# Side-chain changes in a minibinder against an Acidobacteriota phosphoribosyltransferase domain-containing protein

The starting design was a helical minibinder of 66 residues with no reliably predicted position on its target, a phosphoribosyltransferase domain-containing protein from Acidobacteriota.

Target sequence: MGEPRVVHSADEIRQRLTDVARLISQDYQGKKLILVGILKGAAFLLADLARLIEGPVDYEFVDVAVSHEDRGEMVHLTFATHIEVSGRHVLVLKDVCHSGVTENYLITHLSQQHPASIEVVALVDRPHLRSVNLHAKYAVFRDETDGYLVGYGLGLEWGQYTNRPELCVIERT

Starting design: MVEELLKILKEREEEFKKDEKETYQAMDDVLFFIRSTENLTNKEFEEFIKGLKFLQEIMNEIRRKQ

Predicted starting complex, target first:
């Protein structure tokens, strides 16, 4: 692994988050909004958005495990079965939205309760890496790269760089 | 000290089960510490995540009884 290279400063992240929060506040004005943060990578995103969105906002957390099976990636929901979303407007928060498998599994699971709406908010959206039919309605950043991201709640396996206030890329080779 | 967050929260479990607002406040506090703690180690981050999971499970239990 190479050294981290900053790709989005803390100030840029704050400005983009403020812009996204304004759009969400406008789109959900007068509606009961619930943020569902996919642990652990969306923790920073949720903490910031919950404080920036105007109006009544609830939040909940899920932990979604991804396991590999003979038939490709399989996703297991570890403790989110008690999140009540019937009739509510739901925003699923993801750190990096690339394959979309985790998000799609969660959306499918929550849709069984008939929420009023479900949409996705990504810290970083990489639609060129998608392997399912998924649309991130909001993205703080959208890019066409494949680099490994750290910072802002994202870390290496050992937690390295997780608490950095910026987003950085690490070269894998 | 943060390395024992889950233990500290568990000592207050009965408090949390009686008070949904107190439990939400504790979740806010953990989120604040995630955002304000410099140079998180993997162990520290995992303790914060364990704390969030614990508090979320308490919230789920409160709601099941309503």
């Amino acid at each position: 692994m190479g050294e981290p290279r900053v790709v989005h400063s803390a100030d840029e992240i704050r400005q983009r988050l403020t812009d996204v929060a304004r759009l969400i506040s406008q789109d959900y004005q007068g509606k009961k909004l619930i943020l569902v943060g996919i642990l652990k990578g969306a923790a920073f995103l949720l903490a910031d958005l919950a404080r920036l969105i105007e109006g009544p906002v609830d939040y909940e957390f899920v932990d979604v495990a991804v396991s590999h099976e003979d038939r490709g990636e399989m996703v297991h929901l570890t403790f989110a079965t008690h999140i009540e979303v019937s009739g509510r407007h739901v925003l699923v928060l993801k750190d990096v939205c690339h394959s979309g498998v985790t998000e799609n599994y969660l959306i499918t699971h929550l849709s069984q309760q008939h929420p009023a709406s479900i949409e996705v908010v990504a810290l970083v959206d990489r639609p060129h890496l998608r392997s399912v039919n998924l649309h991130a309605k909001y993205a703080v950043f959208r890019d066409e790269t494949d680099g490994y991201l750290v910072g802002y709640g994202l870390g290496l396996e050992w937690g390295q760089y997780t608490n950095r206030p910026e987003l950085c890329v690490i070269e894998r080779t | 000290m943060v390395e024992e967050l889950l233990k500290i929260l568990k000592e207050r479990e009965e408090e949390f089960k009686k008070d949904e607002k107190e439990t939400y406040q504790a979740m806010d506090d953990v989120l604040f510490f995630i955002r304000s703690t410099e140079n998180l180690t993997n162990k520290e981050f995992e303790e914060f995540i364990k704390g969030l999971k614990f508090l979320q499970e308490i919230m789920n239990e409160i709601r099941r009884k309503q």

All structures and binding effects here were computed and would need confirming by experiment. Each round altered the parent sequence, meaning the best design up to that point. Residues belong to the binder unless marked as the target's.

1. The first round changed T to Y at position 37 in a loop, and E to Y at 46 and K to L at 53 in helix 3. None had assignable contacts. The thing to know about these changes is that they weakened the predicted interaction. The variant also lacked a settled position, so contacts offered no explanation, and the start remained the parent.

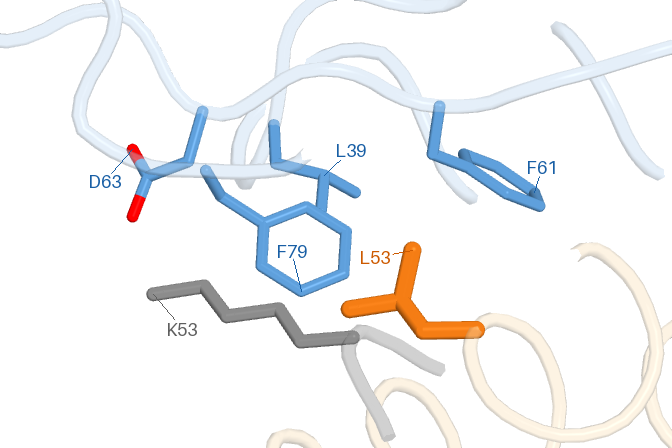
K to L at position 53 near target L39, F61 and D63, with the old side chain gray, the new one orange and target residues blue. Each close-up shows one of several predicted models, with close polar atoms joined by dashes; the text counts only contacts that most of the models share.

2. Next came Y to R at position 24 in helix 2, with F to Y at 45 and E to K at 57 in helix 3, again without known partners. Predicted affinity turned out higher, and this became the parent sequence. The binder now docked, with R24 forming a salt bridge to target E60 and a hydrogen bond to the backbone of target Y59. Y45 lay against target F44 and T162, while K57 made no lasting contact. R24 and Y45 were plausible contributors, though neither was tested alone.

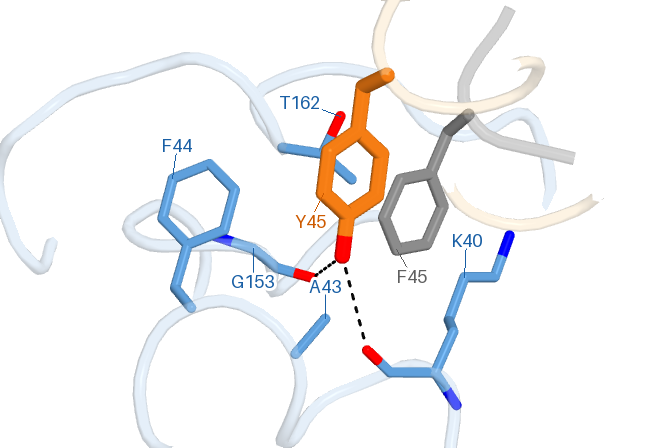
F to Y at position 45 beside target K40, F44, G153 and T162.

3. This round changed L to K at position 31, F to L at 32 and N to F at 42. L31 had nestled against target A47, Y59 and F61, F32 had grazed target R51, and N42 had hydrogen-bonded to target T162. In this binder, the trio sharply reduced predicted binding and was dropped. No dependable pose remained, perhaps because lysine brought a charge into a hydrophobic patch.

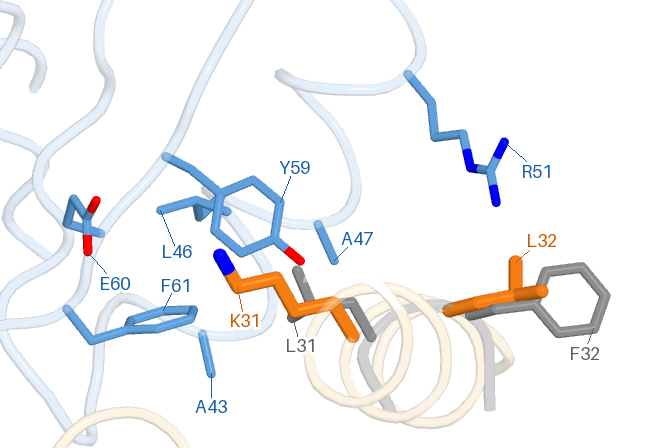
L to K at position 31 and F to L at 32, overlaid on the parent's pose near target A47, R51, Y59 and F61.

4. M to Q at position 27 was paired with N to G at 42. M27 had rested on target Y59 and F61, and N42 had bonded to target T162. The pair greatly weakened the modelled interaction, and the parent stood. Docking became uncertain. Polar glutamine probably suited the aromatic rings less well, and glycine offered no side chain for hydrogen bonding.

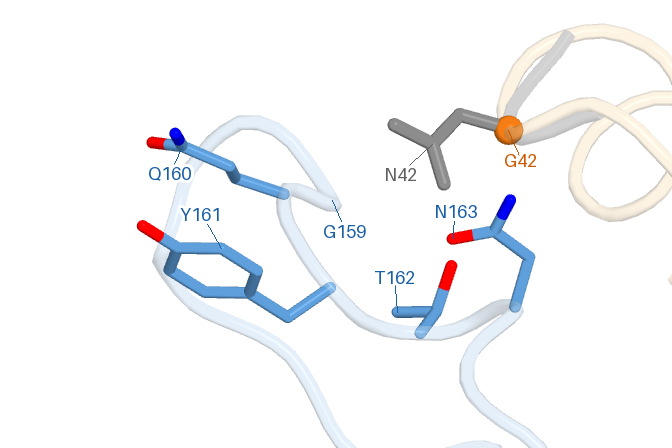
N to G at position 42, overlaid on the parent's pose near target T162 and N163.

5. Helix 3 received N to H at position 42, L to Y at 52 and K to R at 53. N42 had bonded to target T162, L52 had touched target F61, and K53 had lain along target L39 while pairing with target D63. Computed affinity turned out far lower, so none was kept. The binder had no clear placement despite retaining the charge at 53, suggesting that the larger side chains fitted poorly.

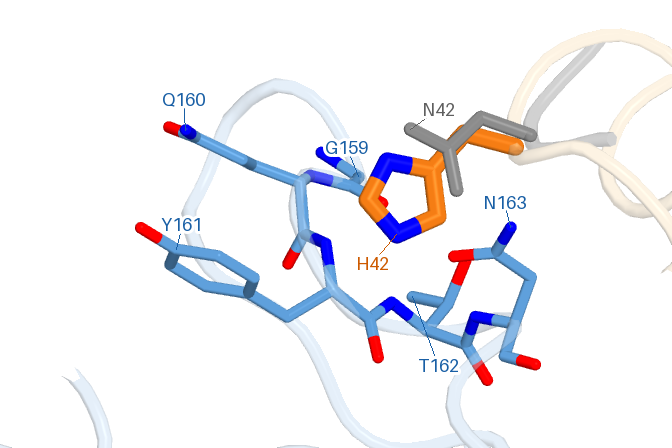
N to H at position 42, overlaid on the parent's pose near target G159, T162 and N163.

6. K to Y at position 53 and R to V at 63 replaced the salt-bridge partners of target D63 and E60, respectively. In this binder, they cut predicted binding steeply and were discarded. The pose became unreliable, plausibly because both acidic residues lost a complementary charge.

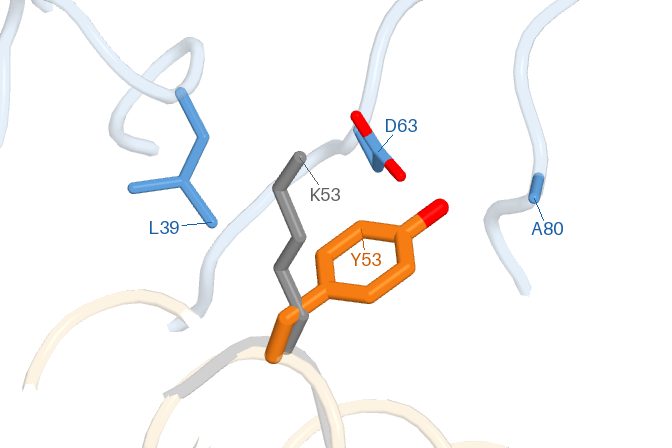
K to Y at position 53, overlaid on the parent's pose near target L39 and D63.

7. The changes were D to Q at position 28, L to F at 52 and K to N at 53. D28 had hydrogen-bonded to target Y59, L52 had met target F61, and K53 had engaged target L39 and D63. Together they greatly weakened the predicted interaction, leaving the parent in place. No convincing complex emerged. Short, neutral asparagine could not reproduce the lysine's salt bridge, although either other change may also have mattered.

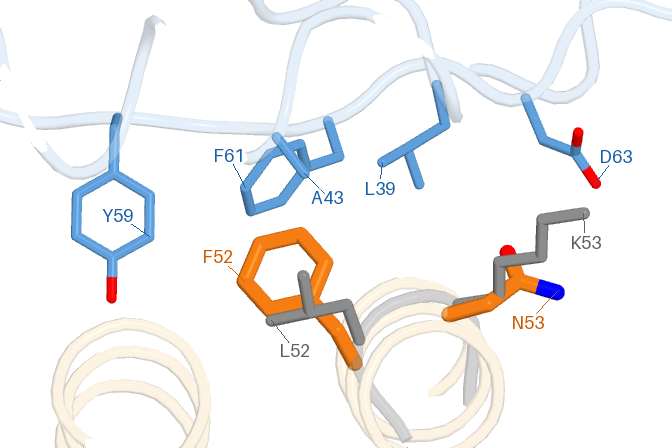
K to N at position 53 and L to F at 52, overlaid on the parent's pose near target L39, F61 and D63.

8. This round changed R to Y at positions 35 and 63. R35 had stretched across target F44 and A47 to pair with target D48, and R63 had paired with target E60. Expected affinity came out much lower, and both arginines stayed. The variant could not be placed reliably, probably because tyrosine supplied neither salt bridge.

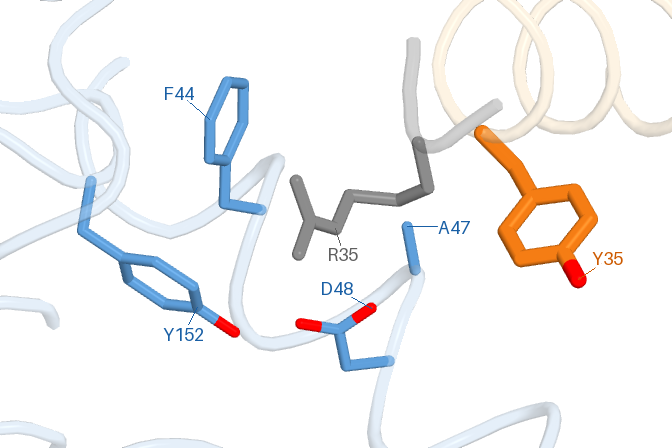
R to Y at position 35, overlaid on the parent's pose near target F44, A47 and D48.

9. R to E at position 24 accompanied L to F at 52. R24 had held target E60 and the backbone of target Y59, while L52 had leaned on target F61. In this binder, the pair greatly reduced modelled binding and was set aside. Docking was unresolved. Glutamate may have repelled target E60, and phenylalanine may have crowded target F61.

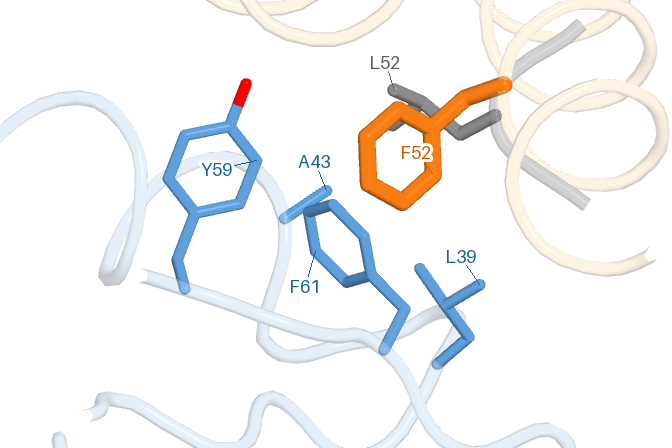
L to F at position 52, overlaid on the parent's pose near target L39, Y59 and F61.

10. Helix 3 took E to P at position 46, L to H at 52 and K to L at 53. E46 and K53 had formed salt bridges with target K40 and D63, flanking L52 on target F61. The main point is that the predicted interaction weakened severely, so the parent was retained. No trustworthy pose remained. Both charges were gone, and proline may also have distorted the helix.

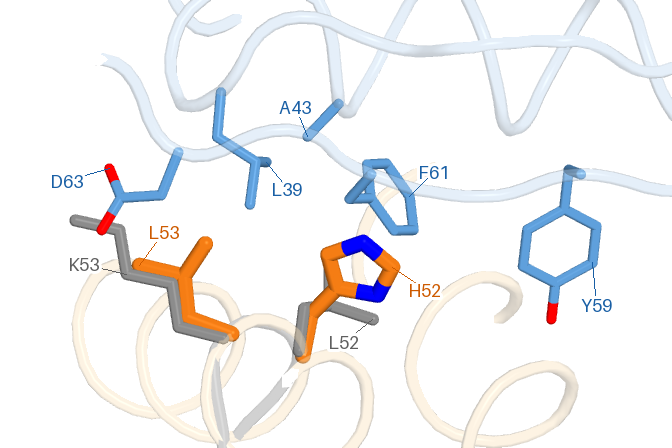
K to L at position 53 and L to H at 52, overlaid on the parent's pose near target L39, F61 and D63.

11. N to R at position 42, E to D at 46 and R to N at 63 replaced partners of target T162, K40 and E60, respectively. Predicted affinity turned out lower, and the parent stood. R42 touched target G159 and bonded to the backbone of target W158, N63 touched target H82 and bonded to its backbone, and the shorter D46 found no steady partner. The new contacts apparently did not repay the loss of two salt bridges.

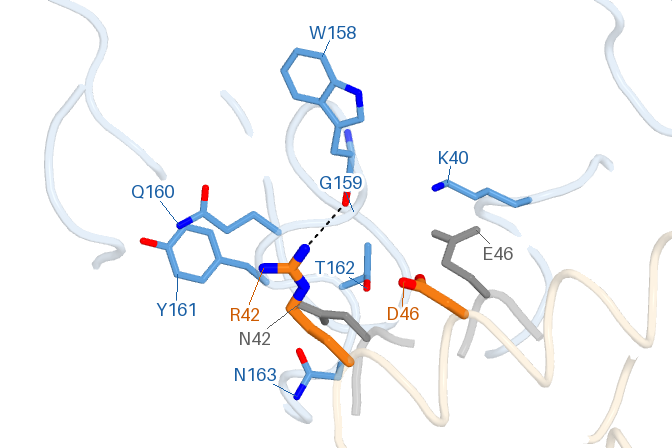
N to R at position 42 and E to D at 46 near target K40, W158, G159 and T162.

12. L to I at position 6 in helix 1 came with L to F at 40 in the loop. L6 had made no regular contact, and the L40 backbone had bonded to target N163. In this binder, the pair boosted predicted binding and was carried forward. F40 kept that bond and settled against target F44, T162 and N163, while N42 gained contact with target G159. Fuller packing may have helped, but I6, still off the interface, could have acted through the fold.

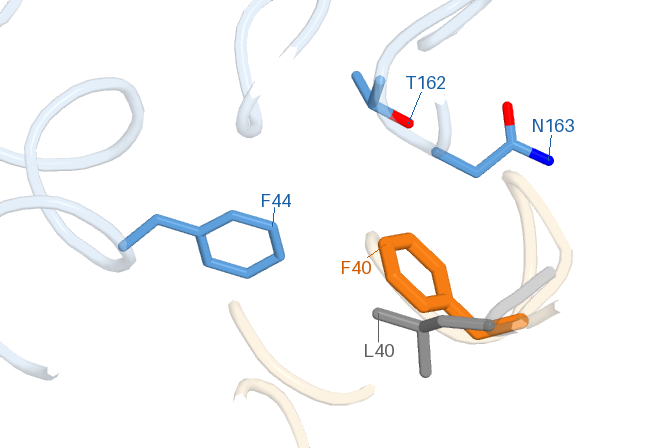
L to F at position 40 beside target F44, T162 and N163.

13. M to V at position 27 was combined with I to W at 49. M27 had covered target Y59 and F61, and I49 had touched target K40. These changes greatly weakened the computed interaction and were not kept. W49 reached target L39, K40 and A43, but V27 met only target F61. L31 exchanged target F61 for target L46, D28 lost its backbone bond to target Y59, and F40 left target F44. The bulky tryptophan, the shorter valine or both probably disturbed the binder's seating.

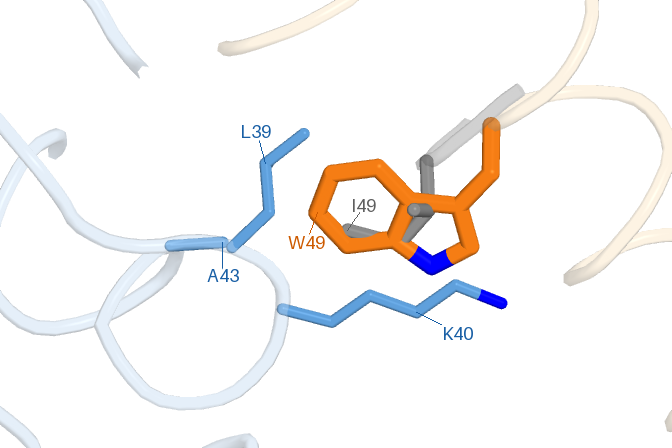
I to W at position 49 beside target L39, K40 and A43.

14. This round changed Q to R at position 56 and R to Y at 63. Q56 had lain against target E60, F61 and F79, hydrogen-bonding to the glutamate and to the backbone of target F61. R63 had paired with the same glutamate. Modelled affinity turned out far lower, and the parent stayed. The variant had no secure pose, suggesting that a new charge at 56 could not replace that polar network.

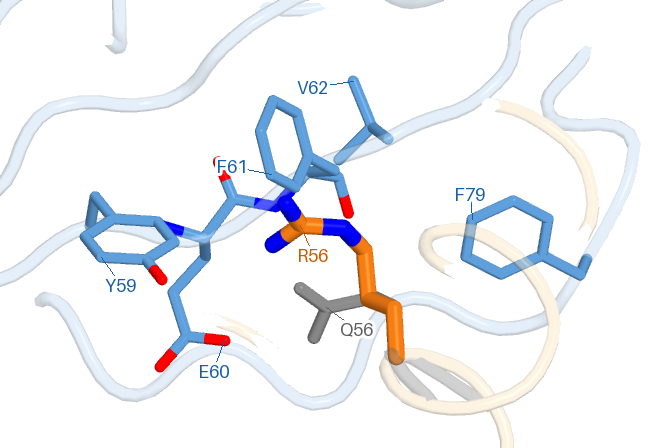
Q to R at position 56, overlaid on the parent's pose near target E60, F61 and F79.

15. I to M at position 34 in helix 2 accompanied F to L at 40. Both old residues had touched target F44, and F40 had also met target T162 and N163. In this binder, the pair boosted predicted binding, giving a new parent sequence. M34 and L40 both contacted target F44, the backbone bond to target N163 persisted, and N60 gained contact with target T81. Flexible methionine may have fitted around the ring well enough to make phenylalanine at 40 unnecessary, though the changes were not separated.

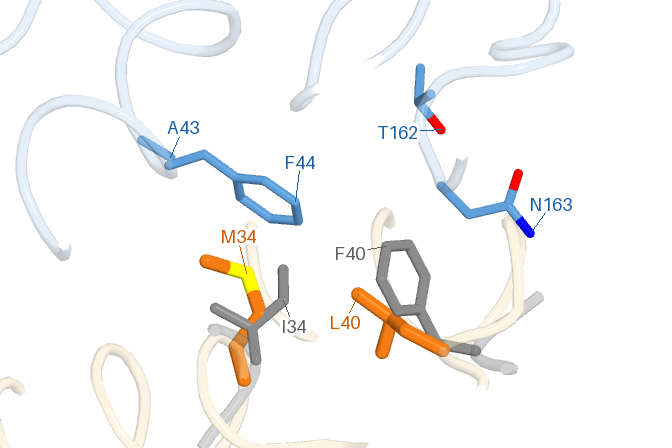
F to L at position 40 and I to M at 34 near target F44, T162 and N163.

16. Y to F at position 45 came with R to K at 64. Y45 had sat against target F44, G153 and T162, bonding to the backbones of target K40 and G153, and R64 had rested on target H82. The pair left the predicted interaction about the same, so the parent was kept. Both replacements preserved the packing, suggesting that the ring at 45 mattered more than its hydroxyl.

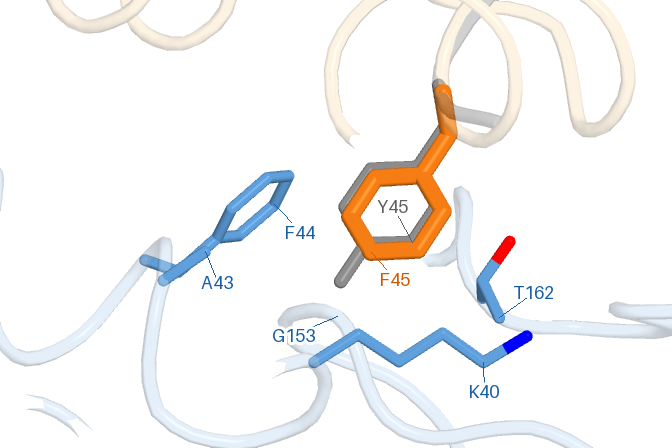
Y to F at position 45 beside target K40, F44, G153 and T162.

The best design came from round 15, with a confidently modelled interface and far better predicted binding than the start. It carried I6, R24, M34, Y45 and K57, with position 40 back to leucine.

Final design: MVEELIKILKEREEEFKKDEKETRQAMDDVLFFMRSTENLTNKEYEEFIKGLKFLQKIMNEIRRKQ

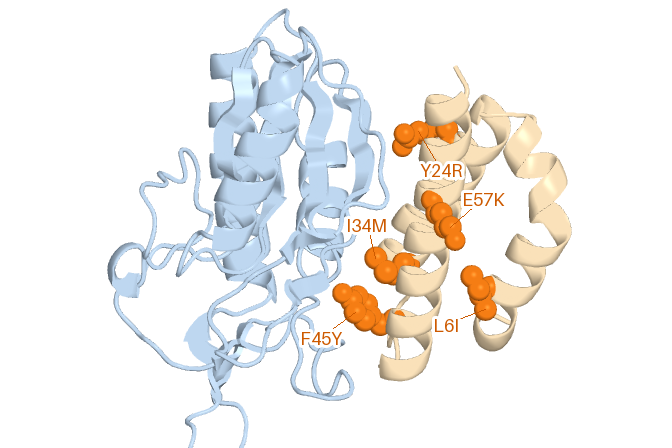
The whole final complex, with the target pale blue, the binder pale orange and side chains that differ from the start as orange spheres.

The predictions favored a hydrophobic center, with M27, L31 and L52 on the patch around target Y59 and F61, and M34, L40 and an aromatic ring at 45 around target F44. Around it they favored long, complementary charged side chains: R24 and R63 for target E60, R35 for target D48, K53 for target D63, and E46 for target K40. Hydrogen bonds from D28, N42, Q56, N60 and the backbone at 40 completed the interface.

Because changes always came in groups, the warnings about individual positions remain inferences. The predictions disfavored combinations that removed or reversed those charges, put polar residues at 27 or 31, shortened the side chain at 27 or 46, or placed bulky rings at 49 or 52.